Mutations in an antibody Fv against a bacterial cupin

The starting design was an antibody Fv modelled against a bacterial cupin type-2 domain-containing protein.

Starting design: VH: QVQLVQSGAEVKKPGASVKVSCKAFGYTFTDDYIHWVRQAPGQGLEWVGWIYPLNGNTNYAQKFQGRVTMTRDTSISTAYMELSRLRSDDTAVYYCARSGRHSGYFYIWGQGTMVTVSS VL: DIQMTQSPSSVSASVGDRVTIACRASESVSYTLNWYQQRPGKAPQLLIYARYYLQSGVPSRFSGSGSGTDFTLTINSLQPEDFATYYCQQHFNNIATFGGGTKLEIK

Target: MKISANKLLQQIPGAITENWPMGERFARGLNHGSMSVELYAPQNEDPQKPHDQDELYFIIEGSSLLLIEDSEFECAPGDAFFVKAGQAHHFFKFSEDFKTWVVFWGPMGGEADLP

This is the structural model for those sequences.
């Protein structure tokens, strides 16, 4: 199965919600078991709230800073970032063309390291 | 308006089963999780388990494993919790609650269903 | 399962007071700690999620803090409507657990 960032971008903005008054800046491309793959293309501000699944970001295009709790990172295409379930994070100072894959997976609240 | 509406109070004898319903309004039922939480009179909150309406997957607290079954009917946006082999200490208010598809906090709650188990 | 211990079990306070409620987990839950308010005869309502994020419509006098195993809910300048029972809740490995609750009584 193939998913296309360009086709998913055509679905953004999505639904208007309390957290997304200008419409959602994400679109779901794939869902399998606990795992989902979404396109995230924030605009102006990143208002996202912490998620209770583990997540990986794979930067597609553009530039940004990413704050994960107290740690700040520069983002460029080809970079990957792991965010643990519940960690506060957001992108900021991002370019207009900034977009990333986000992969959510695993149990709610996270999981222990495997033995 | 987003809300969860539960079925009415139930009175049951020990050994019976009870099935509580939770109907969702104002959102796409399959987007989010439905949790069940109970509260015995004068006691704290106790998580029973969740169902994911999109695929019907469930997860139950160990205490209820083997006695609880959670189901849904997506055609009427309704989740169900069935508890079997009832005991007097199952007397409680049973709440359904909604969490997001990537979130584990319960931001919308039903009004609760009182289940009384007495001889 | 992770055990959640709340203290105190009850507290009496006056309008305008600062009240602090503690929640301790038996194992690290780091980031996935939520707080609920339950008024008598009502369903619980989400107050704070992910340690310190306020749910929409929650007054700024409420705040949460902590990490790992030790978490705190603080109410600055207590109001009469804050009379309720407060619960912490965590989620780990698909299992949720609640603290035993703290009943807040207004003098």
């Amino acid at each position: 199965m193939k998913i296309s960032a360009n086709k998913l971008l055509q679905q953004i903005p999505g639904a208007i919600t309390e957290n997304w008054p200008m419409g959602e800046r994400f679109a779901r491309g794939l869902n399998h078991g606990s795992m989902s793959v979404e396109l995230y293309a924030p605009q102006n501000e990143d208002p996202q709230k912490p998620h209770d699944q583990d997540e990986l970001y794979f930067i597609i295009e553009g530039s940004s800073l990413l704050l994960i709790e107290d740690s700040e990172f520069e983002c460029a295409p080809g970079d990957a970032f792991f965010v643990k379930a519940g960690q506060a994070h957001h992108f900021f100072k991002f370019s207009e063309d900034f977009k990333t894959w986000v992969v959510f997976w695993g149990p709610m609240g996270g999981e222990a390291d495997l033995p | 308006q987003v809300q969860l509406v539960q079925s009415g109070a139930e009175v049951k004898k020990p050994g019976a089963s009870v099935k509580v319903s939770c109907k969702a309004f104002g959102y796409t039922f399959t987007d989010d999780y439905i949790h069940w939480v109970r509260q015995a009179p004068g006691q704290g909150l106790e998580w029973v388990g969740w169902i994911y309406p999109l695929n019907g997957n469930t997860n139950y607290a160990q205490k209820f494993q083997g006695r609880v079954t959670m189901t849904r009917d997506t055609s009427i946006s309704t989740a169900y919790m069935e508890l079997s082999r009832l005991r007097s200490d199952d007397t409680a208010v049973y709440y359904c609650a909604r969490s997001g598809r990537h979130s584990g906090y319960f931001y919308i709650w039903g009004q609760g269903t009182m289940v009384t188990v007495s001889s | 399962d992770i055990q959640m211990t709340q203290s105190p079990s009850s507290v009496s306070a006056s309008v305008g007071d600062r009240v602090t409620i503690a929640c301790r987990a038996s194992e690290s839950v780091s980031y996935t700690l939520n707080w609920y308010q339950q008024r008598p005869g009502k369903a619980p309502q989400l107050l704070i999620y992910a340690r310190y994020y306020l749910q929409s419509g929650v007054p700024s006098r409420f705040s949460g803090s902590g990490s790992g195993t030790d978490f705190t809910l603080t109410i600055n300048s207590l109001q009469p409507e804050d009379f309720a029972t407060y619960y912490c809740q965590q989620h780990f490995n698909n299992i949720a657990t609640f603290g035993g609750g703290t009943k807040l009584e207004i003098k």

Binder residues carry H: for the heavy chain or L: for the light chain, and target residues have no prefix. Numbering is sequential along each chain, not by an antibody scheme.

In CDR-H3, H:Arg101 formed a salt bridge with Glu38. H:His102 hydrogen-bonded to Glu38, Gln53 and the Asp52 backbone, and lay against His51 and Phe104. CDR-L3 ran along the target loop from Pro107 to Ala112, where H:Tyr33 and L:His91 both met Met108. All structures were computed, and every gain or loss in binding was a prediction, not a measurement.

1. On this prediction, L:N93R made binding no different, and the parent sequence, meaning the best design so far, was kept. The asparagine had made backbone hydrogen bonds with Met108 and Gly110, and arginine kept only the first. L:Thr32 and L:Phe92 lost some packing on that loop, perhaps offset by a new backbone bond between L:His91 and Gly109.

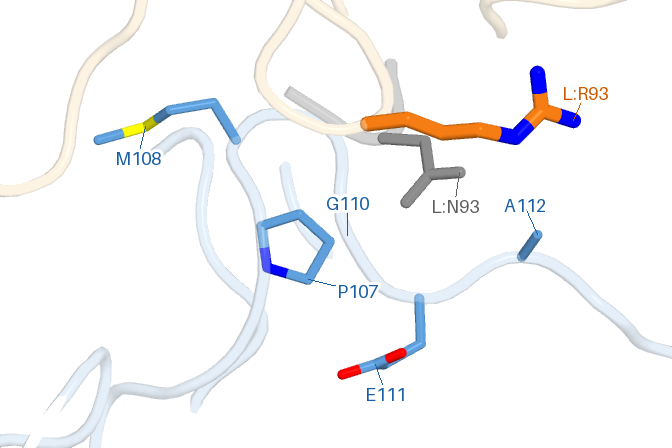
L:N93R beside Met108 and Gly110, with the old side chain gray, the new one orange and target residues blue. Only one of the repeated predictions is pictured each time, with dashes for its possible hydrogen bonds; the description keeps to bonds found in a majority of the models.

2. L:S56G was evaluated next, and the modelled binder was about as tight as the parent sequence, which stayed. Glycine lacks the serine hydroxyl, and the hydrogen bond to Glu18 disappeared. That bond apparently contributed little, as is common when water can replace a polar partner.

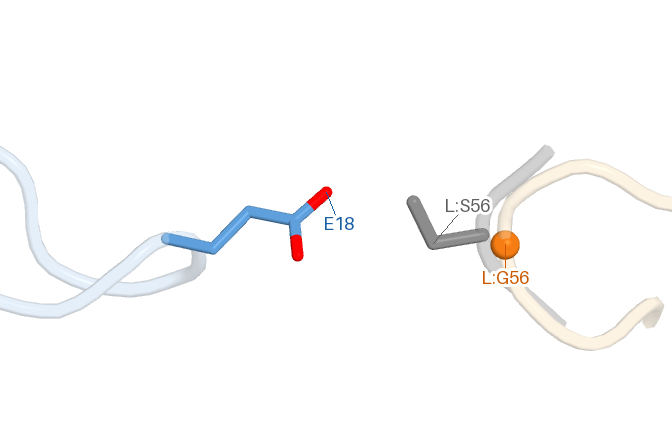
L:S56G with target Glu18.

3. With H:R101K and L:N94D introduced, predicted binding held steady, and the pair was not retained. Lysine gave up the arginine's salt bridge to Glu38 and its packing against the like-charged Arg28, hydrogen-bonding to Asn31 instead. Relief of repulsion may have balanced those losses. The aspartate, similar in shape to asparagine, preserved the contacts with Pro107 and Met108.

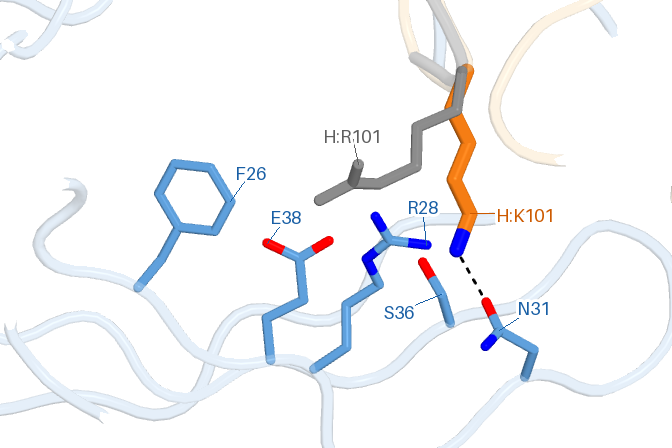
H:R101K with target Arg28, Asn31 and Glu38.

4. H:S103V with L:N94L was predicted to strongly disfavor complex formation, and both were dropped. The serine had only grazed Pro50, Asp52 and Met108, while the asparagine had hydrogen-bonded to the Met108 backbone. The mutant could not be placed reliably on the target. Crowding by the branched valine or leucine's lack of a polar group could have been responsible, but the two were not tried separately.

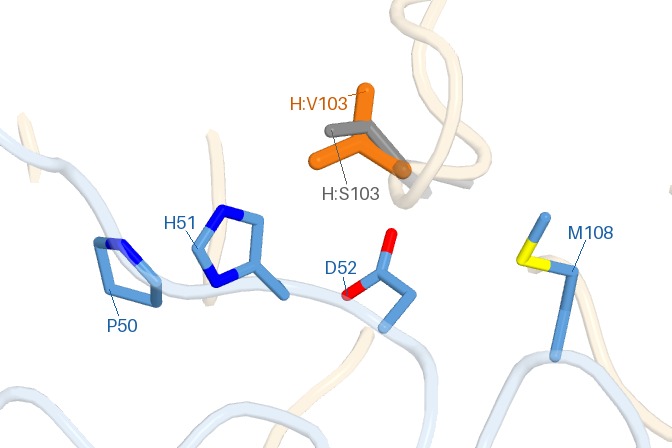
H:S103V with target Pro50, His51, Asp52 and Met108.

5. L:H91N left the binder's computed hold on the target far looser and was discarded. The histidine ring had rested against Met108, and the mutant gave no trustworthy binding pose to compare. A smaller, polar amide was plausibly a poor partner for the nonpolar methionine.

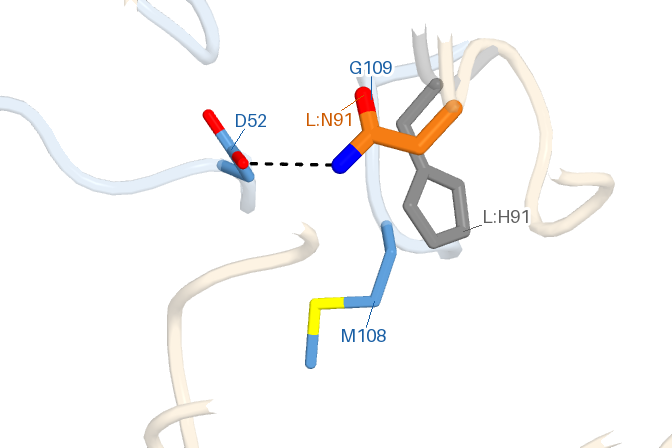
L:H91N with target Asp52, Met108 and Gly109.

6. L:H91I with L:N94D made predicted binding stronger, and this design became the parent sequence. Isoleucine packed against Met108 as histidine had, while aspartate kept the contact with Pro107 and the hydrogen bonds to the Met108 backbone. With the partners unchanged, the contacts did not explain the gain. An aliphatic side chain may have suited methionine better, but neither mutation was tested alone.

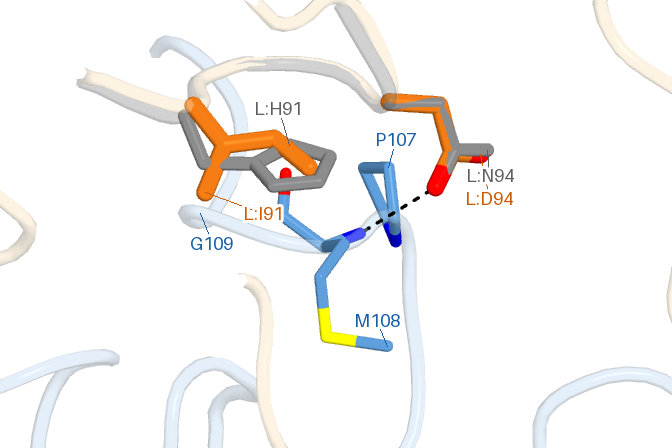
L:H91I and L:N94D with target Pro107, Met108 and Gly109.

7. H:D31W gave a binder expected to be about as tight as the parent sequence, and it was not adopted. The aspartate had only brushed Arg28, whereas tryptophan lay against it. An indole ring can pair well with arginine, but here it may simply have replaced the attraction of an opposite charge.

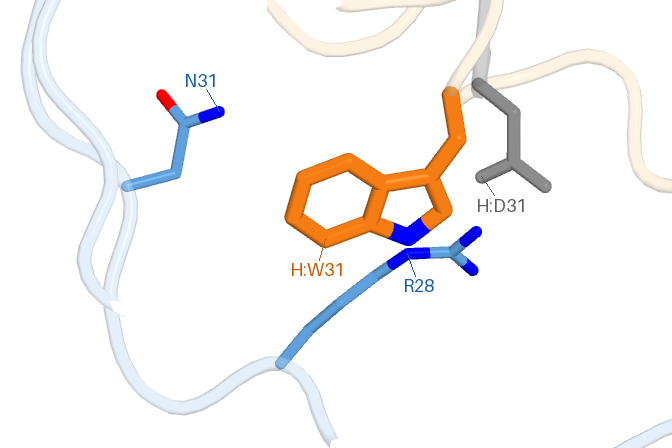
H:D31W with target Arg28 and Asn31.

8. When L:F92R was introduced, modelled binding stayed level, so phenylalanine remained. Its ring had covered Gly110, Glu111 and Ala112, while arginine only skimmed the loop. This packing seemed dispensable, at least with arginine as the replacement.

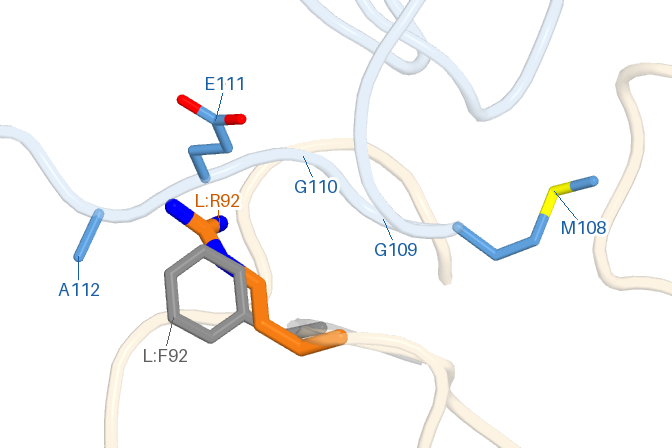
L:F92R along the target loop from Met108 to Ala112.

9. L:Y31D likely left complex formation unaffected, according to the prediction, and was set aside. Tyrosine had contacted Glu69, Gly86 and Gln87. Aspartate packed only against Gly86 and put a negative charge near Glu69. Tolerance of both changes suggested that the ring offered little net benefit.

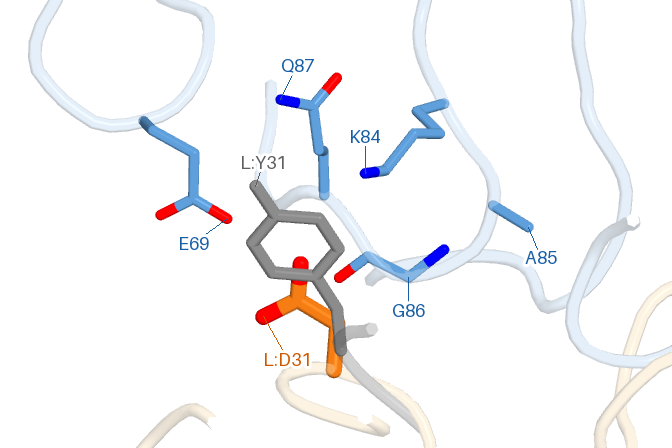
L:Y31D with target Glu69, Gly86 and Gln87.

10. On this prediction, L:Y49R with L:Y53H made binding weaker, and both tyrosines stayed. Arginine kept the framework tyrosine's contact with Lys49 and added a hydrogen bond to the Pro50 backbone. In CDR-L2, histidine still met Pro50 but lost Lys49 and Ala88, and the bond from L:Ser56 to Glu18 also went. Either the smaller ring or a positive charge beside Lys49 could have been costly.

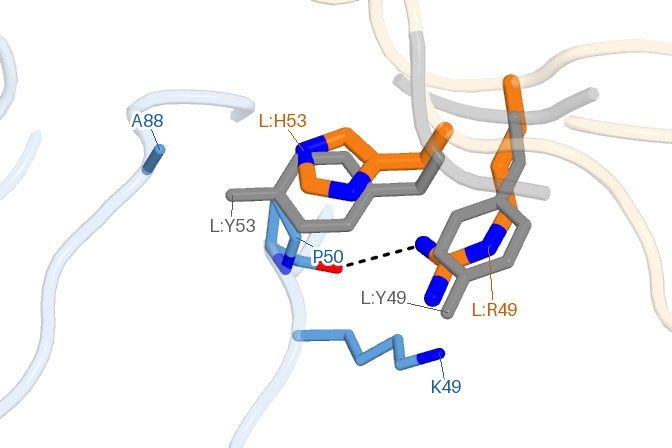
L:Y49R and L:Y53H with target Lys49, Pro50 and Ala88.

11. H:Y33L and L:Y49K were evaluated together, giving a binder computed to be looser than the parent sequence, so neither was kept. Leucine scarcely reached Met108, where the tyrosine had packed, and the new lysine lost the contact with target Lys49. Each mutation removed an aromatic surface from beside a long target side chain, and either could have mattered.

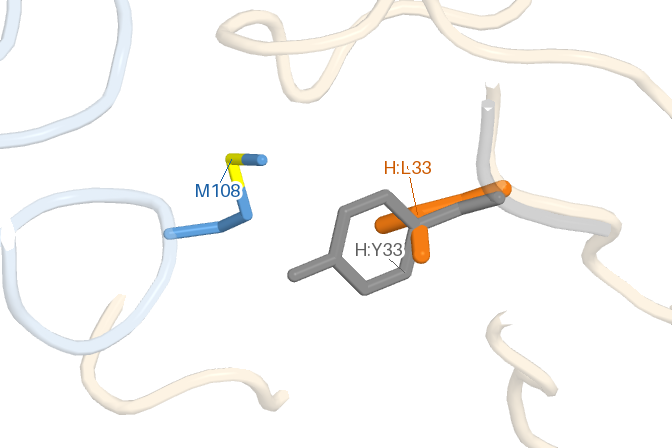
H:Y33L with target Met108.

12. Introducing H:G104E loosened predicted binding, and glycine was retained. Its backbone had hydrogen-bonded to Asp52, whereas glutamate only lightly touched Asn19. H:His102 lost its bonds to Asp52 and Gln53, and L:Thr32 no longer packed against Asp52. New contacts with Met108 and Gly109 evidently did not compensate. A larger, acidic residue near Asp52 probably displaced CDR-H3.

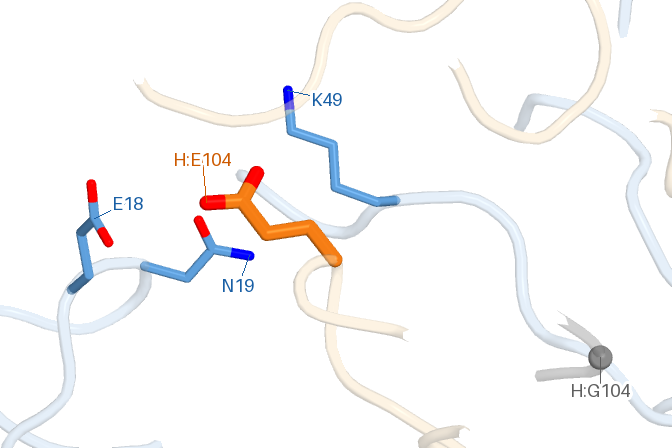
H:G104E with target Glu18, Asn19 and Lys49, the old binder laid onto the new pose.

13. L:I91H with L:F92I disfavored complex formation in the model and was not carried forward. The restored histidine still met Met108 and added a backbone bond to Gly109. L:Ile92 packed against Gly109 instead of the stretch from Gly110 to Ala112, and L:Asn93 lost its bond to Gly110. The result fitted a preference for L:Ile91, although the neighboring mutation could also have caused it.

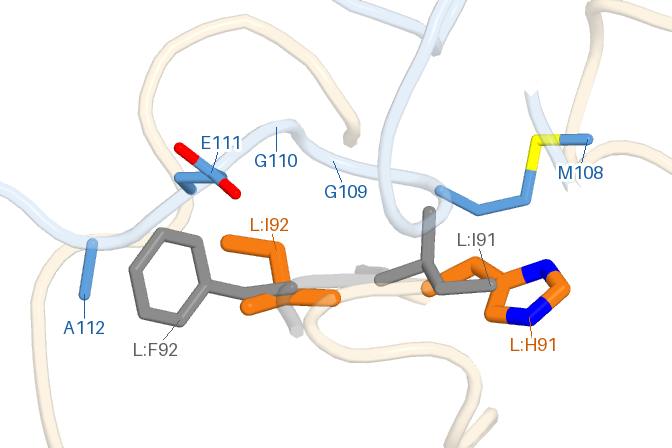
L:I91H and L:F92I along the target loop from Met108 to Ala112.

14. L:Y31I left the predicted hold on the target tighter and joined the parent sequence. Unlike the tyrosine, which had lain against Glu69, Gly86 and Gln87, isoleucine made no persistent contact. L:Arg51 lost its salt bridge to Glu69, while H:Asn55 gained a hydrogen bond to the Gly33 backbone. The Fv may have settled differently, but the local contacts did not account for the improvement.

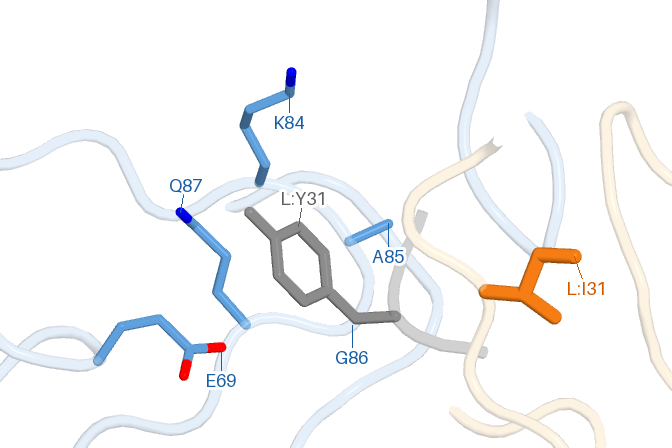
L:Y31I with target Glu69, Gly86 and Gln87.

15. H:Y52A with L:T32S made computed binding weaker, and the parent sequence stood. Alanine lost the tyrosine's glancing contacts with Arg28, Asn31 and Gly33, and the bond from H:Asn55 to Gly33 disappeared. Serine kept threonine's hydrogen bond to Asp52 but, lacking the methyl group, no longer packed against it. Either loss of bulk could have been the cause.

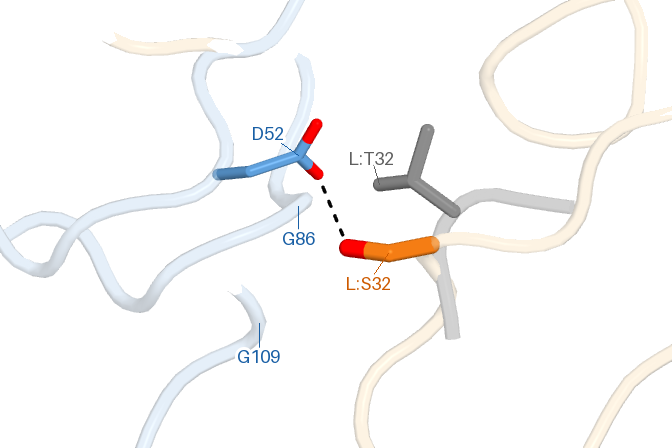
L:T32S with target Asp52, Gly86 and Gly109.

The best design came from step 14 and carried L:Y31I, L:H91I and L:N94D. It was predicted to bind far better than the starting design, with moderate confidence in the modelled interface.

Final design: VH: QVQLVQSGAEVKKPGASVKVSCKAFGYTFTDDYIHWVRQAPGQGLEWVGWIYPLNGNTNYAQKFQGRVTMTRDTSISTAYMELSRLRSDDTAVYYCARSGRHSGYFYIWGQGTMVTVSS VL: DIQMTQSPSSVSASVGDRVTIACRASESVSITLNWYQQRPGKAPQLLIYARYYLQSGVPSRFSGSGSGTDFTLTINSLQPEDFATYYCQQIFNDIATFGGGTKLEIK

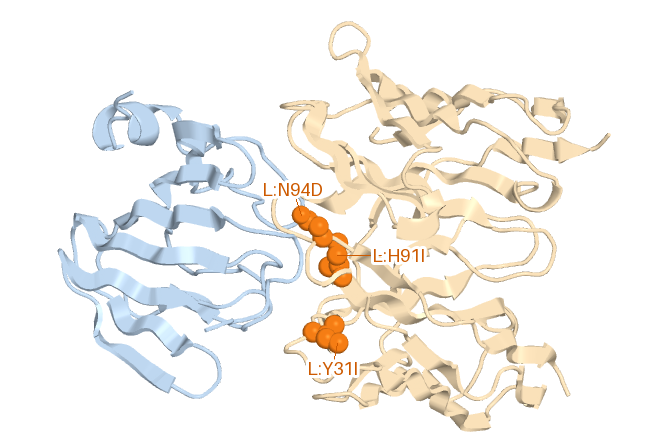
The final complex, with the target pale blue, the binder pale orange and the side chains changed by L:Y31I, L:H91I and L:N94D as orange spheres.

The predictions favored a binder anchored at two places. At Met108, they favored aromatic or aliphatic packing from H:Tyr33 and L:Ile91, with aspartate or asparagine at L:94 bonding to the target backbone. Around Asp52, they favored keeping the compact H:Gly104 and the hydrogen bonds of H:His102. Isoleucine was preferred to tyrosine or aspartate at L:31, despite making no lasting contact. Paired mutations gave less direct support for keeping the small H:Ser103, the hydroxyl and methyl of L:Thr32, and the rings of L:Tyr49, L:Tyr53 and H:Tyr52. Positions H:31, L:56, L:92 and L:93 each tolerated a single mutation without gain. The clearest things to avoid were a small amide at L:91 and glutamate at H:104, and both designs with a positive residue at L:49, beside target Lys49, were also predicted to bind more weakly.